The target is UPF0235 protein X474_01765, from bacteria, or possibly one domain of it: MLELKPSADGVSFAVKVTPRASKDSLNGVVEGVLKIRLNAPPVDGAANKALVRFLAKTLNTSKSRVKIISGEKSRQKRIKVSGITPEEVKKGLGV

The starting design is a 94-residue minibinder: SNEEEEEEEDADFAAVVIELVMAPEEDEEWTIKWVEKQLKDVREKNLYKMHARLKKLLAEVEKDKSEKGRRRANFARRIMAAIERELARKAAQQ

Modelled complex:
């Protein structure tokens, strides 16, 4: 079950990214962490942009509302999405 | 503005390409295909700039005669060739 941390202005959660995929996709939840495959090489700039773009599209929100708040140089990252409820996140991610 | 966003995206992509040369990946074929796909969205002026940056980088990495240096140089040459092909493609469409 995805671990969501709600706050006054949004929701945060942990993701683990796998680069070099043929397509951006959700790859389930393991130990409360959302696994994501990205069509990007394992370089922080490319992976992080692909991640933000993919999550914004998946949650039907703008890229400016999706931020990597920790783990920018790590495959395991913490994401904050502003202006969204935990229920909207669960629905958007299919979890 | 749209122009500022495109310029920033091209600069970000150029930085990614430089980083890929300096840290060669095991799957060079996948990476080259990915780069070729991204190059189609880069503005022509920035393709010339990237090519010039890579030419300077190649001259430096060629000084390293080790296997690592040869891998970096070969990868840089492959990316430069991809940029040259994209420039030729854009020229043929004018």
């Amino acid at each position: 079950m995805l671990e969501l941390k709600p706050s006054a202005d949004g929701v945060s959660f942990a993701v683990k990214v796998t680069p070099r995929a043929s397509k951006d996709s959700l790859n389930g939840v393991v130990e409360g962490v959302l696994k994501i495959r990205l069509n990007a090489p394992p370089v922080d700039g490319a992976a992080n942009k692909a991640l933000v773009r993919f999550l914004a599209k998946t949650l039907n929100t703008s890229k400016s509302r999706v931020k990597i708040i920790s783990g920018e140089k790590s495959r395991q990252k913490r994401i904050k999405v502003s202006g969204i409820t935990p229920e909207e996140v669960k629905k958007g991610l299919g979890v | 503005s749209n122009e500022e966003e495109e310029e920033e995206e091209d600069a970000d992509f150029a930085a990614v390409v430089i980083e890929l040369v300096m840290a060669p990946e095991e799957d060079e074929e996948w990476t080259i295909k990915w780069v070729e796909k991204q190059l189609k969205d880069v503005r022509e002026k920035n393709l010339y700039k990237m090519h010039a940056r890579l030419k300077k980088l190649l001259a430096e990495v060629e000084k390293d005669k080790s296997e690592k240096g040869r891998r970096r140089a070969n990868f840089a040459r492959r990316i430069m060739a991809a940029i040259e092909r994209e420039l030729a493609r854009k020229a043929a469409q004018q």

The site centres on the target's loop from Asn39 to Val43 and the helix that follows, with target Arg20 and Lys63 nearby. The binder meets it with its first two helices and the loop between them. Structures and effects on binding are all computed, not measured. Each design edits the best binder so far, called the parent.

Would dropping p.Glu26Lys mean missing a better binder? No, predicted binding is about the same, so the parent stays. In the binder's loop, Glu26 only grazes target Arg20, and lysine finds no lasting partner, so reversing the charge probably disturbs little.

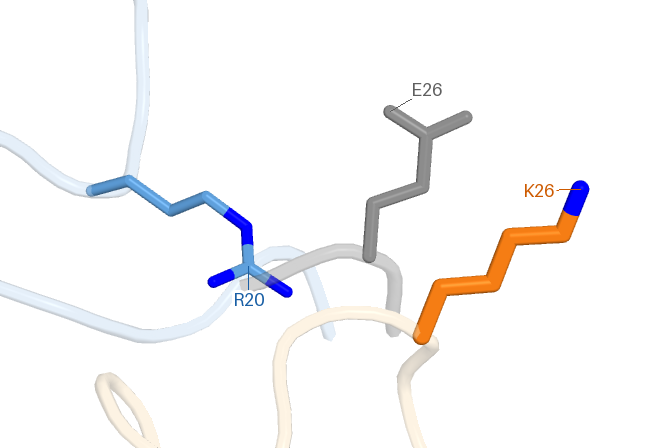
The p.Glu26Lys edit, with the old side chain in gray, the new one in orange and target Arg20 in blue. The close-ups each come from a single predicted structure, whose polar contacts are dashed; the text goes by what most predictions agree on, which may be fewer bonds.

Is p.Trp34His predicted to strengthen or weaken binding? To weaken it greatly. From the second helix, Trp34 lies against target Asn39, Ala40, Pro41 and Ala46 and hydrogen-bonds to the Asn39 backbone. The variant cannot be placed reliably, perhaps because histidine's smaller ring covers too little of this patch.

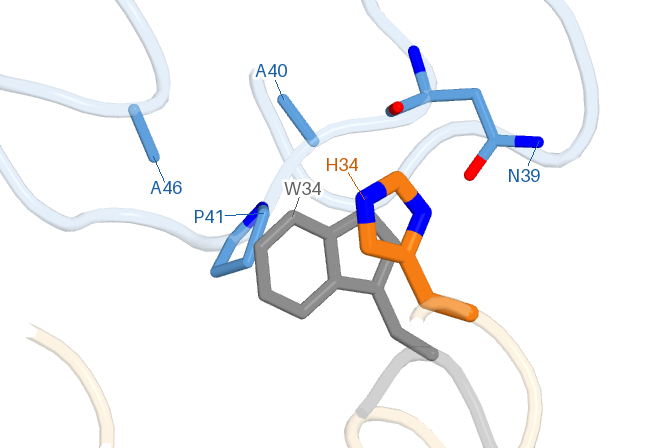
The p.Trp34His edit beside target Asn39, Ala40, Pro41 and Ala46.

Does p.Leu20Gln hold the target more firmly than the parent does? No, far less firmly in the prediction. Leu20, on the first helix, rests on target Pro41 and Val43. Glutamine leaves no convincing complex, suggesting that a polar amide suits these greasy residues poorly.

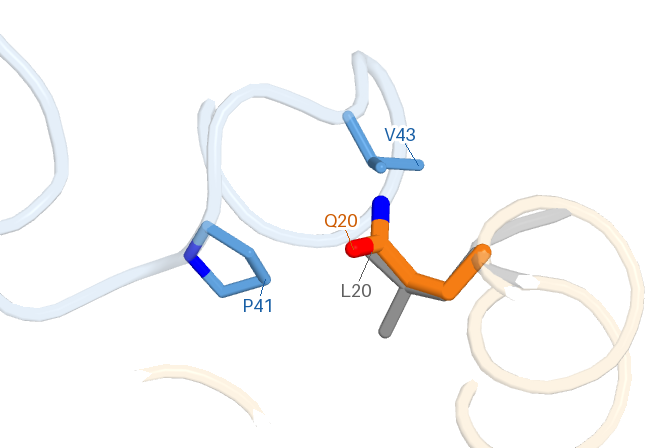
The p.Leu20Gln variant laid onto the parent's pose, near target Pro41 and Val43.

Can we set aside p.Val16Leu + p.Trp30Asp? Yes, predicted binding falls steeply. Val16 touches target Gly45 and Ala46, while Trp30, on the second helix, covers target Arg20, Ala40 and Pro41. The variant's placement is uncertain. Losing the large ring is a plausible cause, but neither edit is isolated.

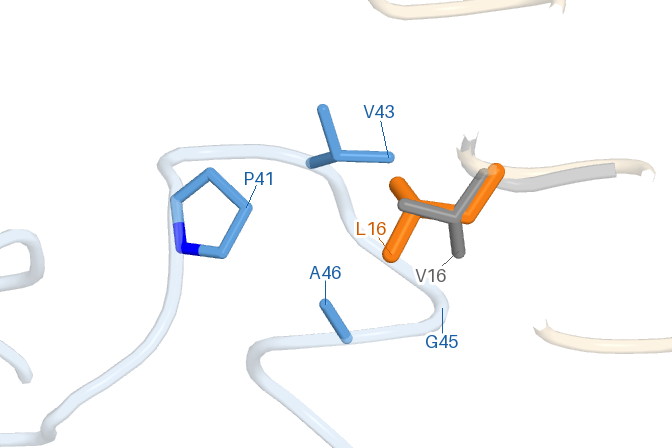
The p.Val16Leu edit laid onto the parent's pose, near target Pro41, Val43, Gly45 and Ala46.

Which way does p.Glu25Trp + p.Trp34Ile move predicted binding? Sharply down, with no dependable docking. The edits remove loop residue Glu25, which salt-bridges to target Arg20 and touches target Pro42, along with Trp34's ring and hydrogen-bond donor. Either loss could matter.

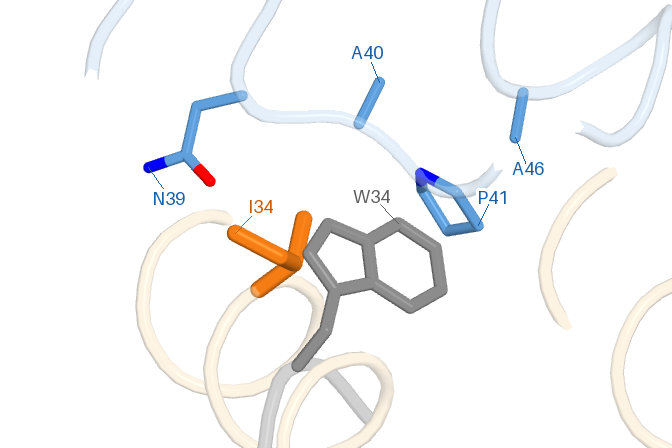
The p.Trp34Ile edit beside target Asn39, Ala40, Pro41 and Ala46.

Is the modelled grip firmer with p.Val16Ile + p.Glu26Leu? Yes, and this design becomes the parent. Ile16 keeps valine's contacts with target Gly45 and Ala46 and also reaches target Lys49. Leu26 trades a faint touch on target Arg20 for packing against target Pro42. Both add nonpolar contact, so either may be responsible.

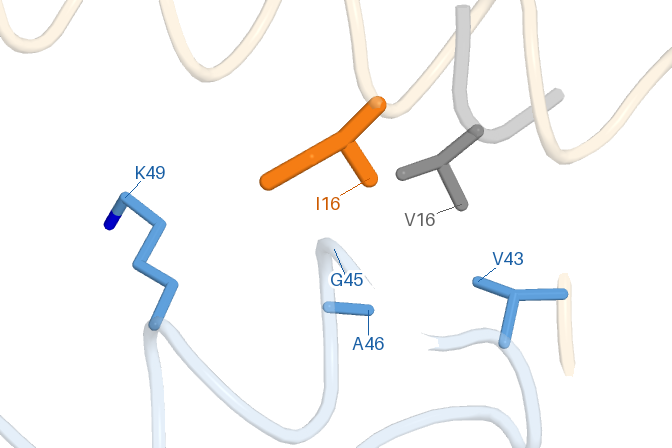
The p.Val16Ile edit among target Val43, Gly45, Ala46 and Lys49.

Would skipping p.Trp30Glu + p.Gln38Trp cost us an improvement? No, predicted binding is far weaker, and the binder has no trustworthy placement. Gln38, on the second helix, merely brushes target Arg53, whereas Trp30 spans target Arg20, Ala40 and Pro41. Suspicion again falls on swapping that ring for an acid, though again it is not tested alone.

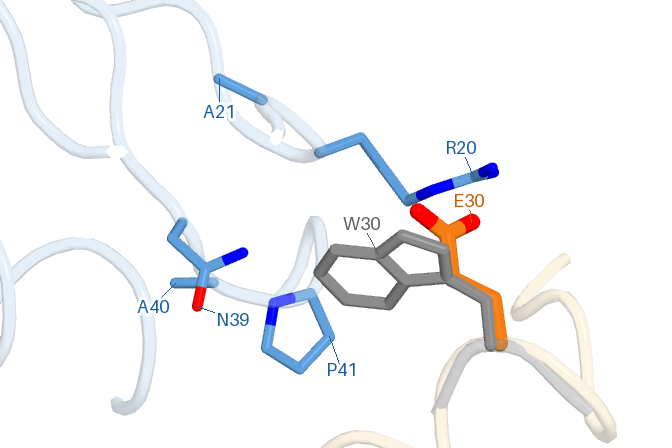
The p.Trp30Glu edit laid onto the parent's pose, near target Arg20, Ala40 and Pro41.

Should we expect stronger or weaker binding from p.Asp27Trp + p.Gln38Tyr? Much weaker. Tyr38 gains packing against target Lys49, Ala50 and Arg53, and new salt bridges appear elsewhere. But loop residue Asp27's bridge to target Arg20 goes, Trp27 finds no steady partner, and binder Ile16, Glu19 and Leu26 each lose a contact. The gains apparently fail to cover the losses.

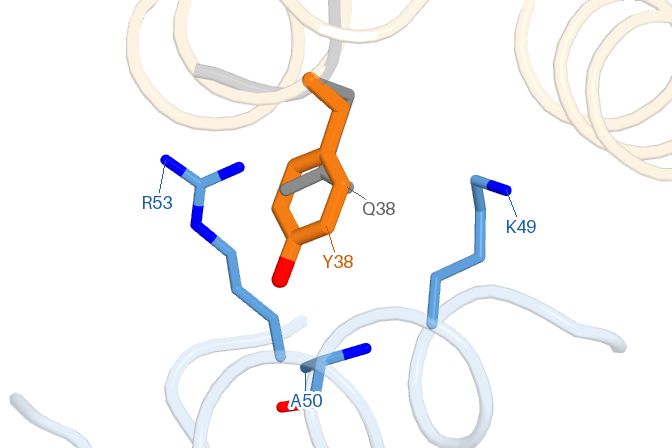
The p.Gln38Tyr edit near target Lys49, Ala50 and Arg53, with the parent laid onto the new pose.

Does p.Glu9Leu + p.Leu26Phe tighten the predicted hold? No, it loosens it. On the first helix, Glu9 forms a salt bridge with target Lys63, which uncharged leucine only skims. Phe26 loses leucine's contact with target Pro42. Lost charge pairing, a poorer loop fit or both could explain it.

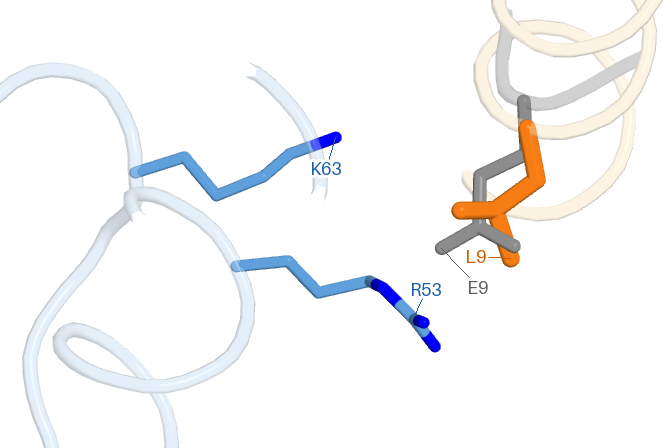
The p.Glu9Leu edit near target Arg53 and Lys63, with the parent laid onto the new pose.

Is p.Glu19Ser + p.Leu26Ala worth keeping? No, predicted binding declines. Glu19, on the first helix, leans on target Val43 and hydrogen-bonds to the backbone of target Asp44 and Gly45. Serine holds none of these, and Ala26 gives up target Pro42. Both replacements are probably too short.

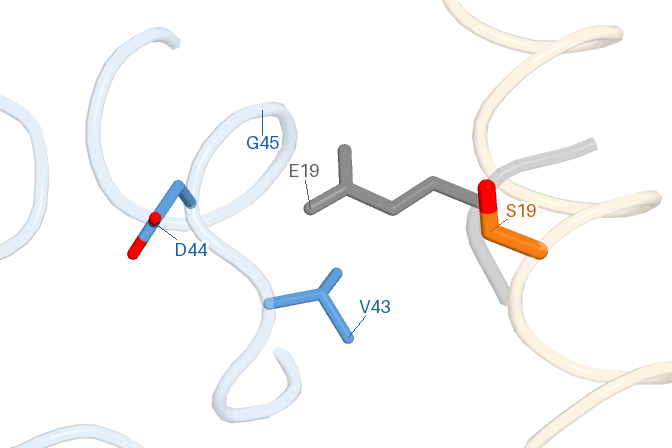
The p.Glu19Ser edit beside target Val43, Asp44 and Gly45.

Is p.Leu20Ile predicted to strengthen or weaken binding? To strengthen it, making this the new parent. Leucine touches target Pro41 and Val43, while isoleucine here touches only Val43, although later models restore Pro41. The contacts do not explain the gain.

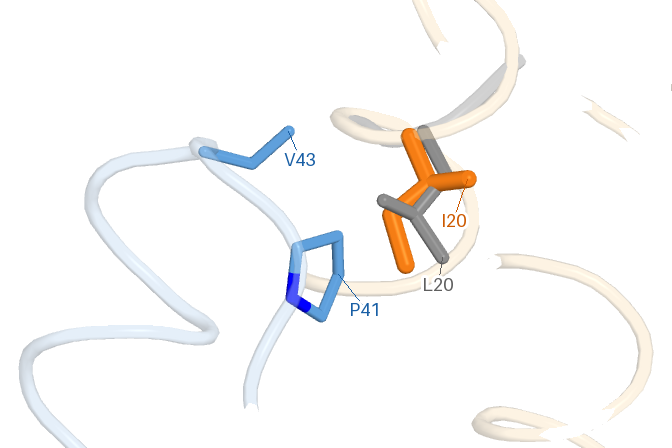
The p.Leu20Ile edit beside target Pro41 and Val43.

Does p.Arg43Leu leave the target more firmly bound? No, about as firmly in the prediction, and the parent stays. Neither side chain at this binder loop position makes lasting contact with the target.

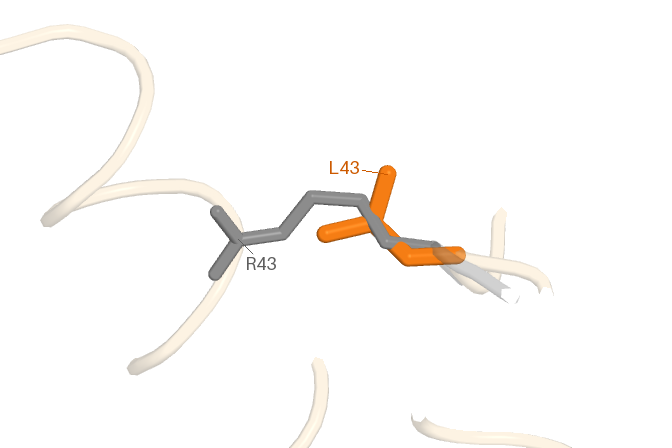
The p.Arg43Leu edit, with no target residue close enough to draw.

Would we miss anything by dropping p.Asn2Ser + p.Ala91Lys? No, predicted binding hardly moves, so neither is carried forward. These positions, in the first and fourth helices, stay clear of the interface before and after.

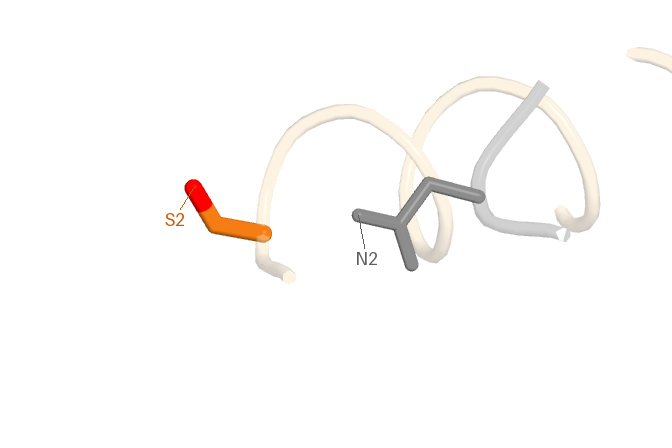
The p.Asn2Ser edit, with the parent laid onto the new pose and no target residue nearby.

Does p.Glu6Gln + p.Asp12Glu raise or lower predicted affinity? It raises it, and both first-helix edits join the parent. Position 6 has no steady target contact either way. Asp12 has lost its initial hold on target Lys49 by this stage, but Glu12 packs against that lysine, and binder Glu9 gains a salt bridge to it. Extra reach is a reasonable explanation, though p.Glu6Gln may contribute.

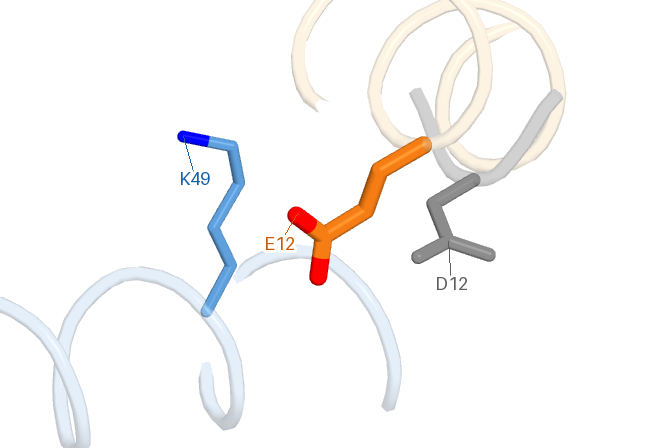
The p.Asp12Glu edit beside target Lys49.

Is the target held more tightly with p.Leu26Tyr? No, the predicted hold is weaker. Leu26 now nestles against target Pro42 and Val43, and tyrosine keeps neither contact. Like the phenylalanine design, this suggests an aromatic ring fits poorly here.

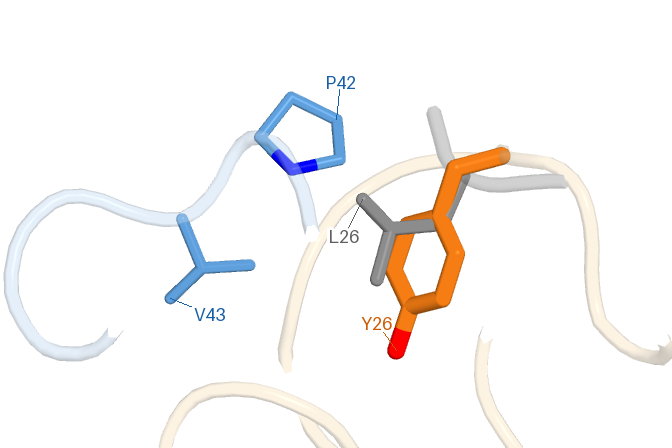
The p.Leu26Tyr edit beside target Pro42 and Val43.

Could we leave out p.Glu19Lys + p.Trp34Met? Yes, predicted binding drops a long way, with no reliable pose. Lysine might seem a good partner for target Asp44, but it cannot accept the backbone hydrogen bonds that Glu19 does. Methionine also lacks Trp34's broad ring and donor, so the blame cannot be divided.

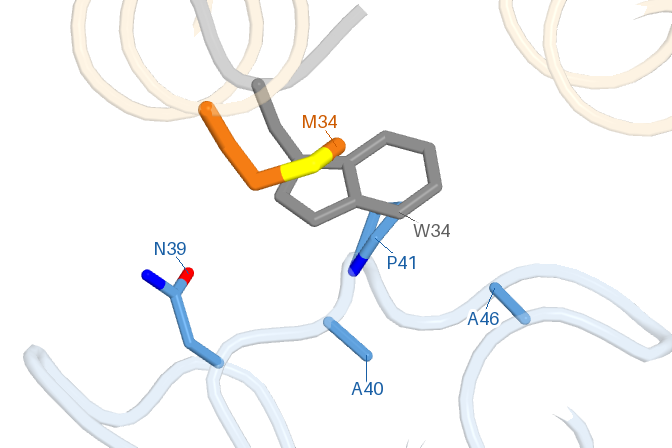
The p.Trp34Met edit beside target Asn39, Ala40, Pro41 and Ala46.

Is p.Glu12Asp + p.Ile20Leu expected to help or hurt binding? To hurt it. The restored residues keep the same target partners, Lys49 for Asp12 and Pro41 and Val43 for Leu20. However, binder Leu26, Thr31 and Trp34 lose contact with target Val43, Pro41 and Ala46 respectively, hinting that small shape changes affect how the whole binder sits.

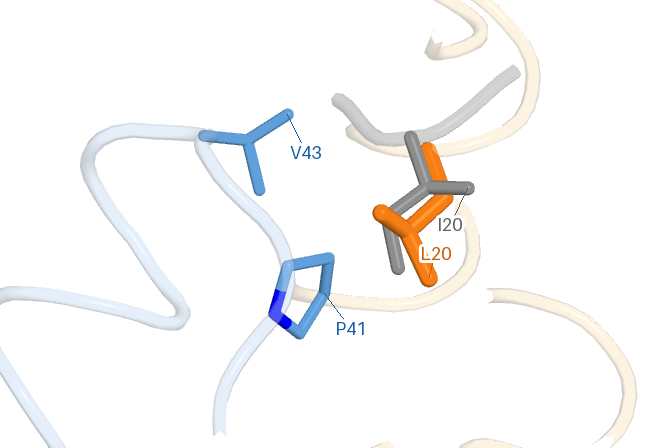
The p.Ile20Leu edit beside target Pro41 and Val43.

The best design carries p.Glu6Gln + p.Asp12Glu + p.Val16Ile + p.Leu20Ile + p.Glu26Leu. It has a confidently modelled interface and is predicted to bind far better than the start. Its sequence is: SNEEEQEEEDAEFAAIVIEIVMAPELDEEWTIKWVEKQLKDVREKNLYKMHARLKKLLAEVEKDKSEKGRRRANFARRIMAAIERELARKAAQQ

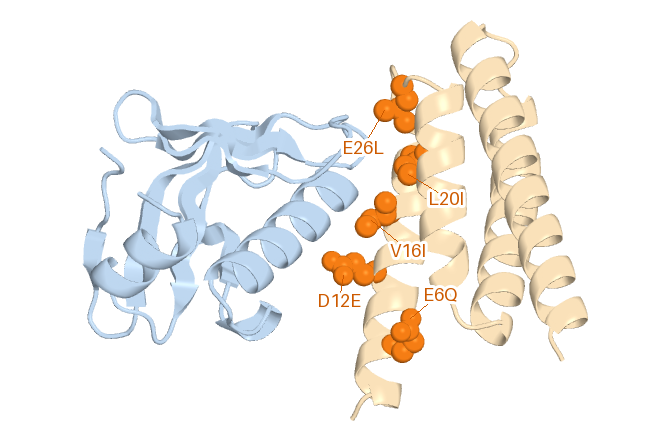
The final complex, with the target pale blue, the binder pale orange and side chains that differ from the start as orange spheres.

So what does this target want? The predictions favor a nonpolar cover for its loop and the start of the next helix: tryptophans at binder positions 30 and 34 around target Ala40 and Pro41, isoleucines at 16 and 20, and leucine at 26 against target Pro42 and Val43. Around that core they favor acids with enough reach: Glu9 for target Lys49 and Lys63, Glu12 for target Lys49, Asp27 for target Arg20, and Glu19 for the target backbone at Asp44 and Gly45.

They argue against histidine at binder position 34, glutamine at 20 and tyrosine at 26. Paired edits also warn, less directly, against other replacements of either tryptophan, against giving up the acids at 9, 19 and 27, and against bulky rings at 38.